A glycine, with no side chain to shield its backbone, sits in a loop at the binding site on this target, a helicase-associated domain-containing protein from Sinomonas. The structures and binding outcomes described here are all computed, not measured.

Target sequence, possibly a single domain: MDEFMRRVLSRQITDISDAPQANDDAFLASVEGLRNFLSAKGRAPEAFCPDSEEALMGRWLELQKGHARSGTLCEQRRSVLEEILGPDWSIA

Starting nanobody (VHH): QVQLVESGGSLVQPGGSLRLSCAASGRPVSHLVTGWFRQAPGKEREFVAAIWGKRGLTNYADSAKGRFTLSRDNTKNTVYLQMNSLKPDDTAVYYCAAGRNALRIREEDSYDYWGQGTQVTVSS

Structure prediction before any mutation:
Amino acid sequence: MDEFMRRVLSRQITDISDAPQANDDAFLASVEGLRNFLSAKGRAPEAFCPDSEEALMGRWLELQKGHARSGTLCEQRRSVLEEILGPDWSIA
Amino acid sequence: QVQLVESGGSLVQPGGSLRLSCAASGRPVSHLVTGWFRQAPGKEREFVAAIWGKRGLTNYADSAKGRFTLSRDNTKNTVYLQMNSLKPDDTAVYYCAAGRNALRIREEDSYDYWGQGTQVTVSS
């Protein structure tokens, strides 16, 4: 597999939303992970840290903030995240 | 804007209990991150506990776990801090604070609104 095809496949793989049921399940699983992290640590996970599980969760959260700021986060997902993170969670 | 008024601070004996209240105005407490901080004489202000979210998610400092309990009454727009098994080390001015998100609830600079404080003294 050449470098061009690898780039094309990696861009397609990053769009997990192509699987509607898996998309919803994956989102809710990520939300539960975030809820547990917040309850335990009292802070959002950091996208750049030595703990690989925290870093993945932090990167996921940064994607959600980006979607919220650009208006591409659906109302159901926005409502779930607002409950967990409080109001104005995507601005700062 | 949001205004916060603390009440309930008093003198209690070690082992005693006390309930602090934080009455909010301007926004529903269900739409705020509400935190309690305390400052003992000569010390920096420190996080005690916070409550946020529609279901009332909470986080407690290690010094508060198992002894202090947060609750909310949305009809009175008030947050309560129930403090049990009080120790002399709990003596401090307790401040209620409100912020807009739970991204760093233990950090005082993440809170935009502050009450005037209520004095709690634990002494024999």
């Amino acid at each position: 597999m050449d470098e061009f095809m690898r780039r094309v496949l990696s861009r397609q793989i990053t769009d997990i939303s192509d699987a509607p049921q898996a998309n919803d399940d994956a989102f809710l699983a990520s939300v539960e992970g975030l809820r547990n992290f917040l309850s335990a640590k009292g802070r959002a996970p950091e996208a750049f840290c030595p703990d690989s599980e925290e870093a993945l969760m932090g990167r996921w959260l940064e994607l959600q903030k980006g979607h919220a700021r650009s208006g591409t986060l659906c109302e159901q997902r926005r409502s779930v995240l607002e409950e967990i993170l409080g109001p104005d969670w995507s601005i700062a | 804007q949001v205004q916060l008024v603390e009440s309930g601070g008093s003198l209690v004996q070690p082992g005693g209990s006390l309930r602090l209240s934080c009455a909010a105005s301007g926004r529903p407490v269900s739409h705020l991150v509400t935190g309690w901080f305390r400052q003992a004489p000569g010390k920096e202000r420190e996080f005690v506990a916070a409550i946020w979210g529609k279901r009332g998610l909470t986080n407690y400092a290690d010094s508060a776990k198992g002894r202090f309990t947060l609750s909310r009454d949305n009809t009175k727009n008030t947050v309560y801090l129930q403090m049990n098994s009080l120790k002399p080390d709990d003596t401090a001015v307790y401040y209620c604070a409100a912020g807009r998100n739970a991204l760093r609830i233990r950090e005082e600079d993440s809170y935009d609104y502050w009450g005037q404080g209520t004095q709690v003294t634990v002494s024999s």

Numbering is sequential along each chain. The binder's CDR3 makes backbone hydrogen bonds to that glycine, G42, and to target A44 and L85, while CDR2 meets the helices carrying target R35, S39, E83 and I84. Each round changes the parent, the best binder so far.

## Round 1: H31I, R55K, N59L, L103D

In the parent, H31 grazes target P87, R55 forms a salt bridge with target E83, and N59 hydrogen-bonds to the target's S39 backbone. L103 lies against target A44, K65 and A92. The variant ranks far lower and cannot be placed reliably. Putting a charge where leucine packs is a plausible cause, though no change is isolated.

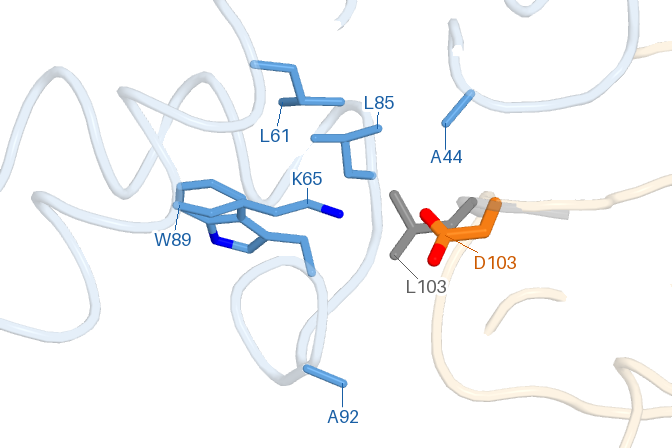
L103D near target A44, K65 and A92, with the old side chain gray, the new one orange and target residues blue. Throughout, dashed lines are the polar contacts of just the one model drawn; the text counts only contacts that most of the models share.

## Round 2: L57K

L57, in CDR2, rests on target I84. Lysine here is predicted to impair binding. It gives up that hydrophobic contact and brings a positive charge close to target R35, which probably repels it.

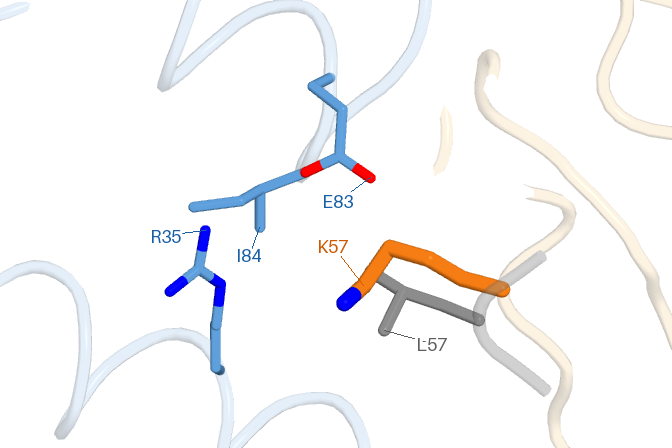
L57K beside target R35, E83 and I84.

## Round 3: L57F, N59D, R100F, A102P

L57 touches target I84, N59 target S39 and G42, and R100 target D88, while A102 pairs its backbone with target L85. Predicted binding is much weaker, with no dependable pose. Proline lacks an amide hydrogen and could disrupt the backbone pairing, but the other changes may contribute.

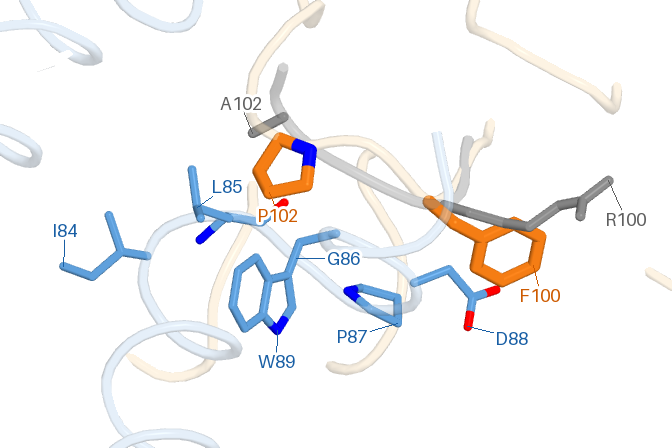
A102P and R100F laid onto the parent's pose, near target L85 and D88.

## Round 4: H31L, W52I, R55Q, A102Y

These changes replace H31 near target P87, W52 with its hydrogen bond to the target's I84 backbone, R55 on target E83, and A102 on target L85. Together they are predicted to be strongly deleterious, leaving the binder's position uncertain. Isoleucine cannot donate tryptophan's side-chain hydrogen bond, and tyrosine may crowd a spot that fits alanine.

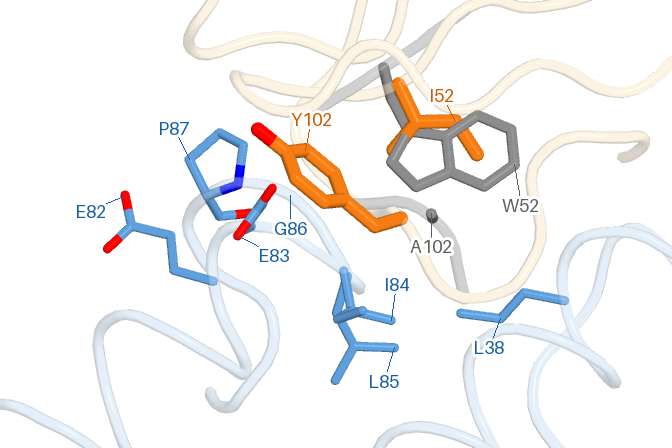
A102Y and W52I laid onto the parent's pose, near target L38, I84 and L85.

## Round 5: H31G

H31, in CDR1, only brushes target P87. Removing its side chain is predicted to be neutral, and the parent stays. Glycine makes an equally marginal contact, suggesting that the histidine contributes little.

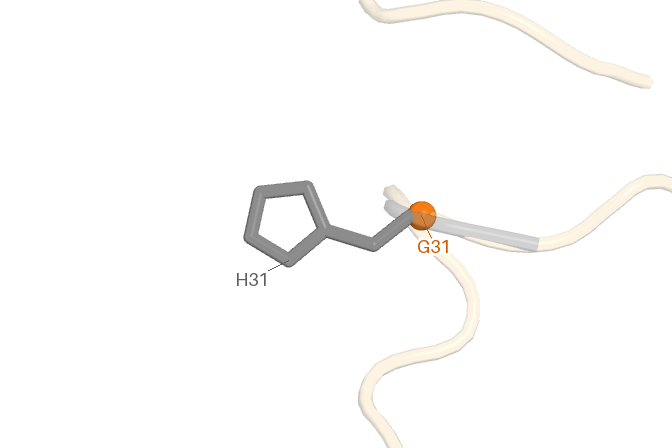
H31G, with no target residue near enough to draw.

## Round 6: L57F

An aromatic ring replaces the leucine on target I84. The design ranks about level and is not kept. F57 spreads across target R35, E83 and I84, so a larger hydrophobic group seems to fit without adding a net benefit.

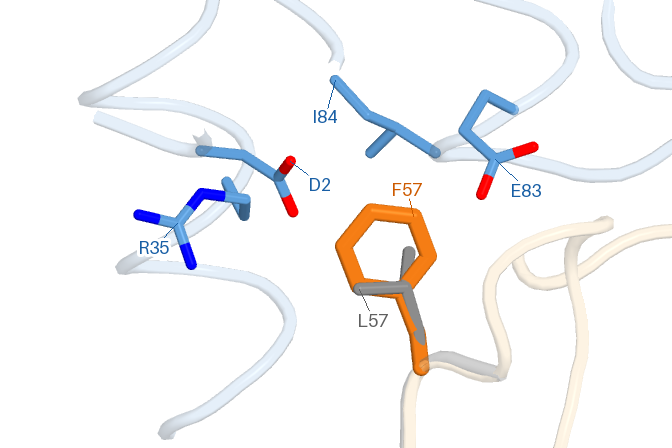
L57F near target R35, E83 and I84, with the parent laid onto the new pose.

## Round 7: R55K, N101D, A102L, R104K

R55 pairs with target E83 and A102 with target L85. N101 skims the target loop around D88, and R104 skims target G42 and R43. The combination is predicted to impair binding greatly, and no reliable complex emerges. Extra bulk at binder position 102 or an acid near target D88 could be responsible.

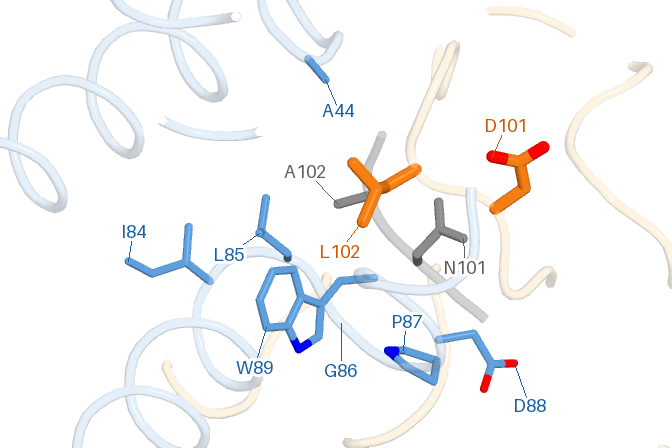
A102L and N101D near target L85 and D88.

## Round 8: I105V

I105, in CDR3, covers target G42 and hydrogen-bonds to its backbone. With valine the binder is predicted to bind more tightly, and it becomes the parent. V105 keeps the branched shape with one carbon fewer and makes the same contacts, which leaves the gain unexplained.

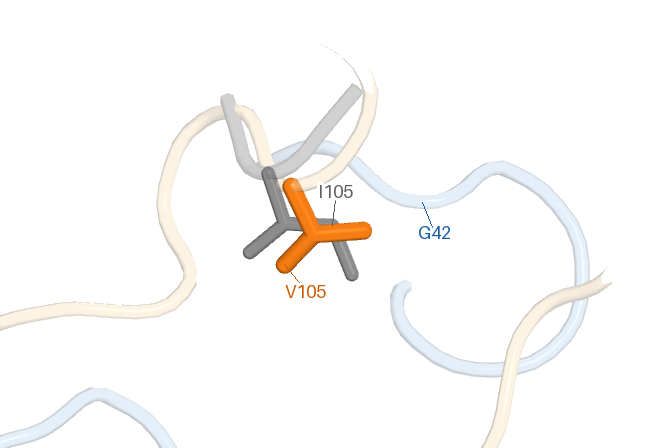
I105V against target G42.

## Round 9: R104I

In the new parent, R104 forms a salt bridge with target E46. The isoleucine variant ranks far lower. I104 leans on target R43, but this nonpolar contact apparently cannot replace a long, charged side chain on such a polar patch.

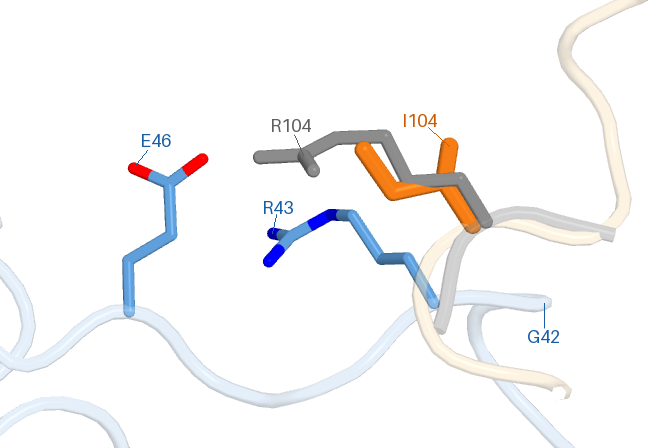
R104I near target G42, R43 and E46.

## Round 10: L57S, A102H, R104K, V105G

L57 now rests on target R35, while A102, R104 and V105 engage target L85, E46 and G42, respectively. The set is predicted to be strongly deleterious. S57 gains hydrogen bonding to target E83 and H102 reaches target L38, but K104 loses the salt bridge, G105 its backbone bond, and N59 its hold on target S39 and G42. Loosening around the glycine loop probably outweighs the gains.

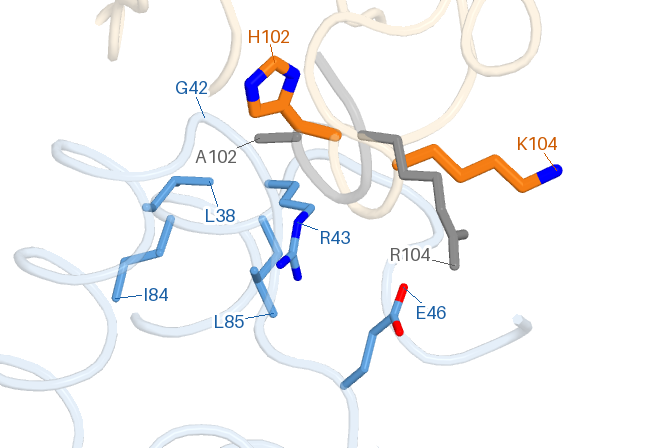
A102H and R104K near target L38, R43, E46 and L85.

## Round 11: K54R

K54, in CDR2, lies against target E83. Arginine leaves predicted binding essentially unchanged, so the parent stands. R54 retains the charge and the packing, and adds a hydrogen bond from its backbone to that glutamate without evident benefit.

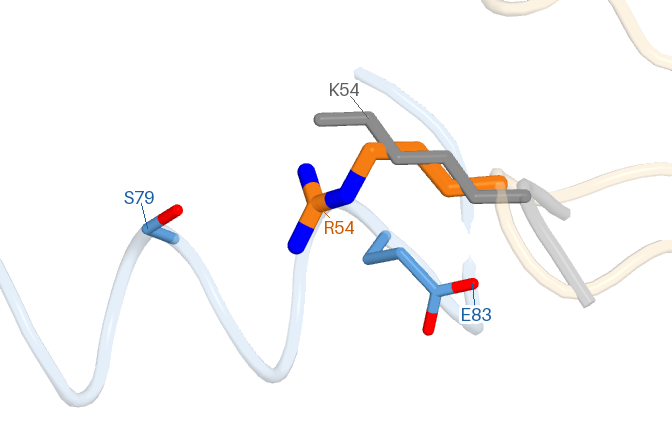
K54R beside target S79 and E83.

## Round 12: K54R, R55E, G99A, D112S

K54 touches target E83, and R55 now pairs with target E32 while pressing against the like-charged target R35. G99 and D112, in CDR3, make no lasting contact. This variant is predicted to improve binding, and all four changes carry forward.

E55 forms a salt bridge with target R35, turning repulsion into attraction, and CDR3 gains packing on target G42, P87 and D88. Since K54R alone is neutral, the charge reversal is the likeliest cause, although it is not isolated.

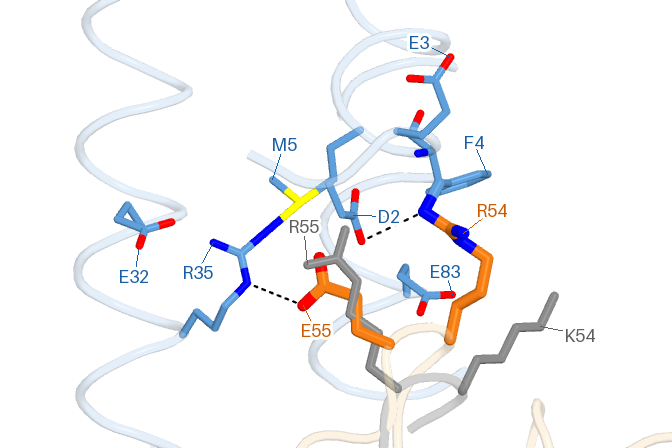
R55E and K54R near target E32, R35 and E83.

## Round 13: H31T, W52F, E108P

H31 grazes target P87, W52 touches target L38 and bonds to the target's I84 backbone, and E108 has no persistent partner on the target. The design ranks higher and becomes the parent. F52 keeps the packing without the hydrogen bond, and N59 gains a bond to the target's A40 backbone. T31 stays marginal and P108 stays off the interface. An aromatic ring seems sufficient at position 52, but the credit cannot be divided.

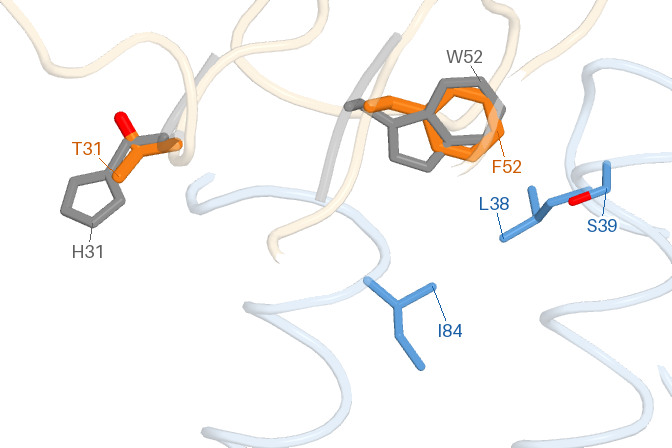
W52F and H31T, with target L38, S39 and I84.

## Round 14: R27K, R100K, N101D

R27 barely reaches target P87. R100 and N101 now both hold target D88, the arginine through a salt bridge and backbone pairing, the asparagine through a hydrogen bond. The variant is predicted to bind much more weakly. K100 and D101 retain only glancing contacts, and K27 has no steady one. Aspartate is probably repelled by target D88, and lysine may not reproduce arginine's fit.

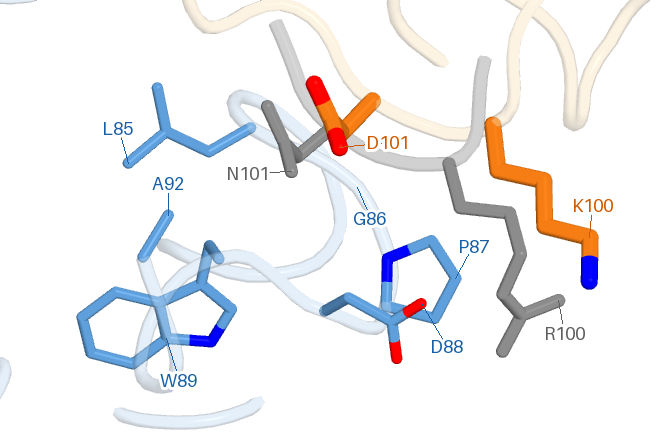
R100K and N101D near target G86, P87 and D88.

## Round 15: R54G

R54 engages target E83 through packing, a salt bridge and a backbone hydrogen bond. Glycine is predicted to be deleterious. Only the backbone bond survives. With lysine and arginine ranking alike earlier, this position appears to favor a long, positive side chain.

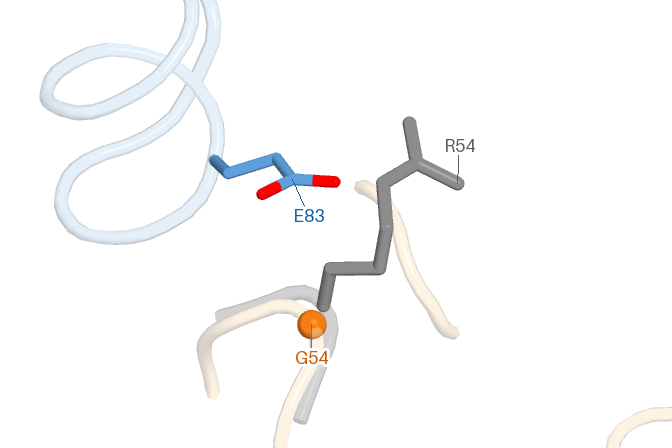
R54G beside target E83.

## Round 16: L57T, T58Y, A102Q, R106Q

L57 rests on target R35, T58 brushes target S39, A102 pairs with target L85, and R106 touches target G42. The result ranks far lower. T57 shifts to target L38 and S39, and the Y58 backbone bonds to that serine. However, Q102 loses its contact, Q106 loosens, and R100 gives up its packing and backbone bond. Displacement of CDR3, perhaps by the larger Q102, is the likely cost.

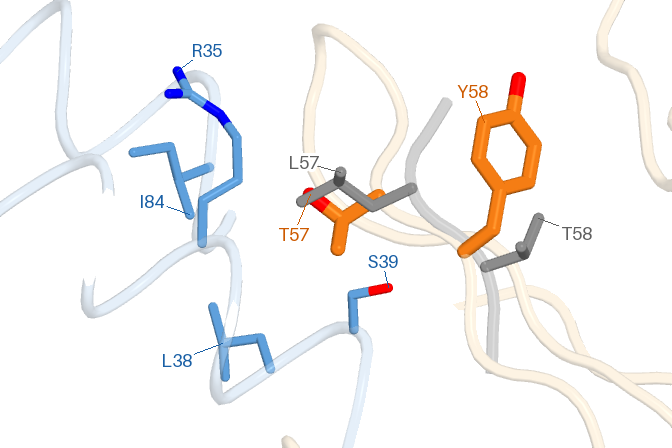
L57T and T58Y near target R35, L38 and S39.

## Round 17: E55L, L57Q, L103I

E55 and L57 both meet target R35, while L103 bonds to target A44 and lies on target K65. These changes are predicted to impair binding. Q57 adds hydrogen bonds to target R35 and S39, and I103 keeps the backbone pairing. L55 cannot form the salt bridge, however, and N101 loses its bond to target D88, which together may explain the decline.

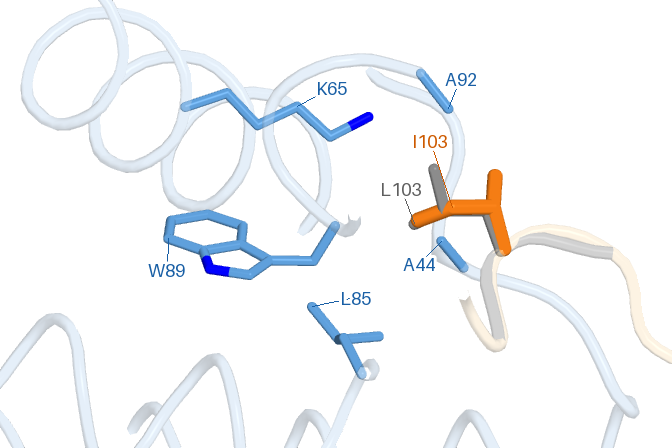
L103I among target A44, K65 and L85.

## Round 18: T34I, E55P, A99P

Of these residues, only E55 steadily contacts the target, pairing with its R35. Predicted binding is far weaker. P55 hardly reaches that arginine, and R54 loses its packing on target E83. The missing salt bridge probably matters, and the prolines may also distort CDR2 and CDR3.

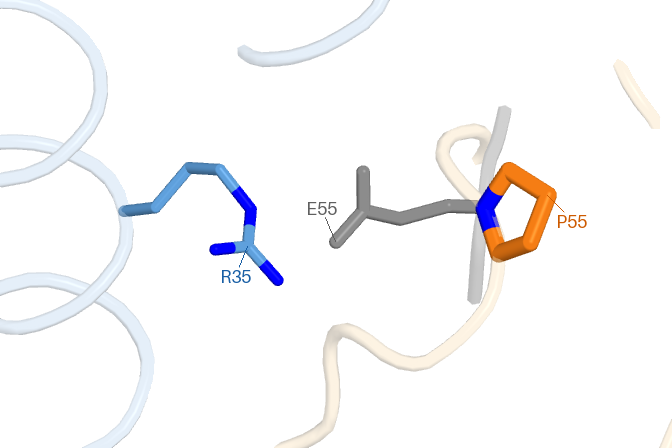
E55P beside target R35.

## Round 19: V33P, T34I, A99G, R100L

V33, T34 and A99 lack steady target contacts, whereas R100 covers target P87 and D88. The combination is predicted to be neutral and is not kept. L100 loses the salt bridge but retains packing and backbone pairing with target D88, and binder L32 picks up target P87. The charge at position 100 may therefore be dispensable in this setting.

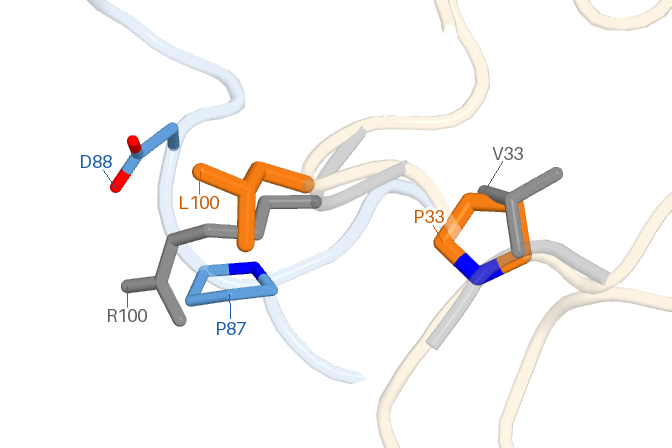
R100L and V33P, with target P87 and D88.

## What the target favors

The best design comes from round 13 and ranks far higher than the start, with a confidently predicted interface. It carries H31T, W52F, K54R, R55E, G99A, I105V, E108P and D112S.

Final sequence: QVQLVESGGSLVQPGGSLRLSCAASGRPVSTLVTGWFRQAPGKEREFVAAIFGREGLTNYADSAKGRFTLSRDNTKNTVYLQMNSLKPDDTAVYYCAAARNALRVREPDSYSYWGQGTQVTVSS

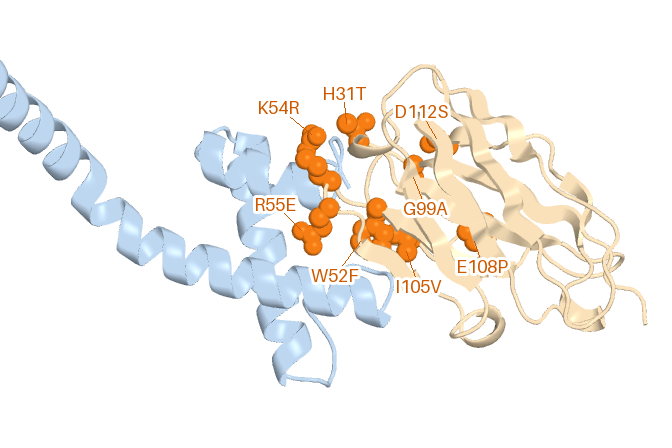
The final complex, with the target pale blue, the binder pale orange and side chains that differ from the start as orange spheres.

The predictions favor a CDR3 whose backbone, at positions 100, 102, 103 and 105, pairs with target D88, L85, A44 and G42. Valine is preferred to isoleucine at 105, and arginine to isoleucine at 104, although its salt bridge does not appear in every model. Neutral N101, small A102 and hydrophobic L103 are worth keeping: every variant with aspartate at 101 or 103, or a replacement at 102, ranks far lower, though always alongside other changes.

In CDR2, the predictions favor matched charges, with a long basic residue at 54 for target E83 and an acid at 55 for target R35. Around these sit an aromatic ring at 52, a hydrophobic residue at 57 and a hydrogen-bonding asparagine at 59. They argue against lysine at 57, glycine at 54, and trading CDR3's backbone pairing for new contacts elsewhere.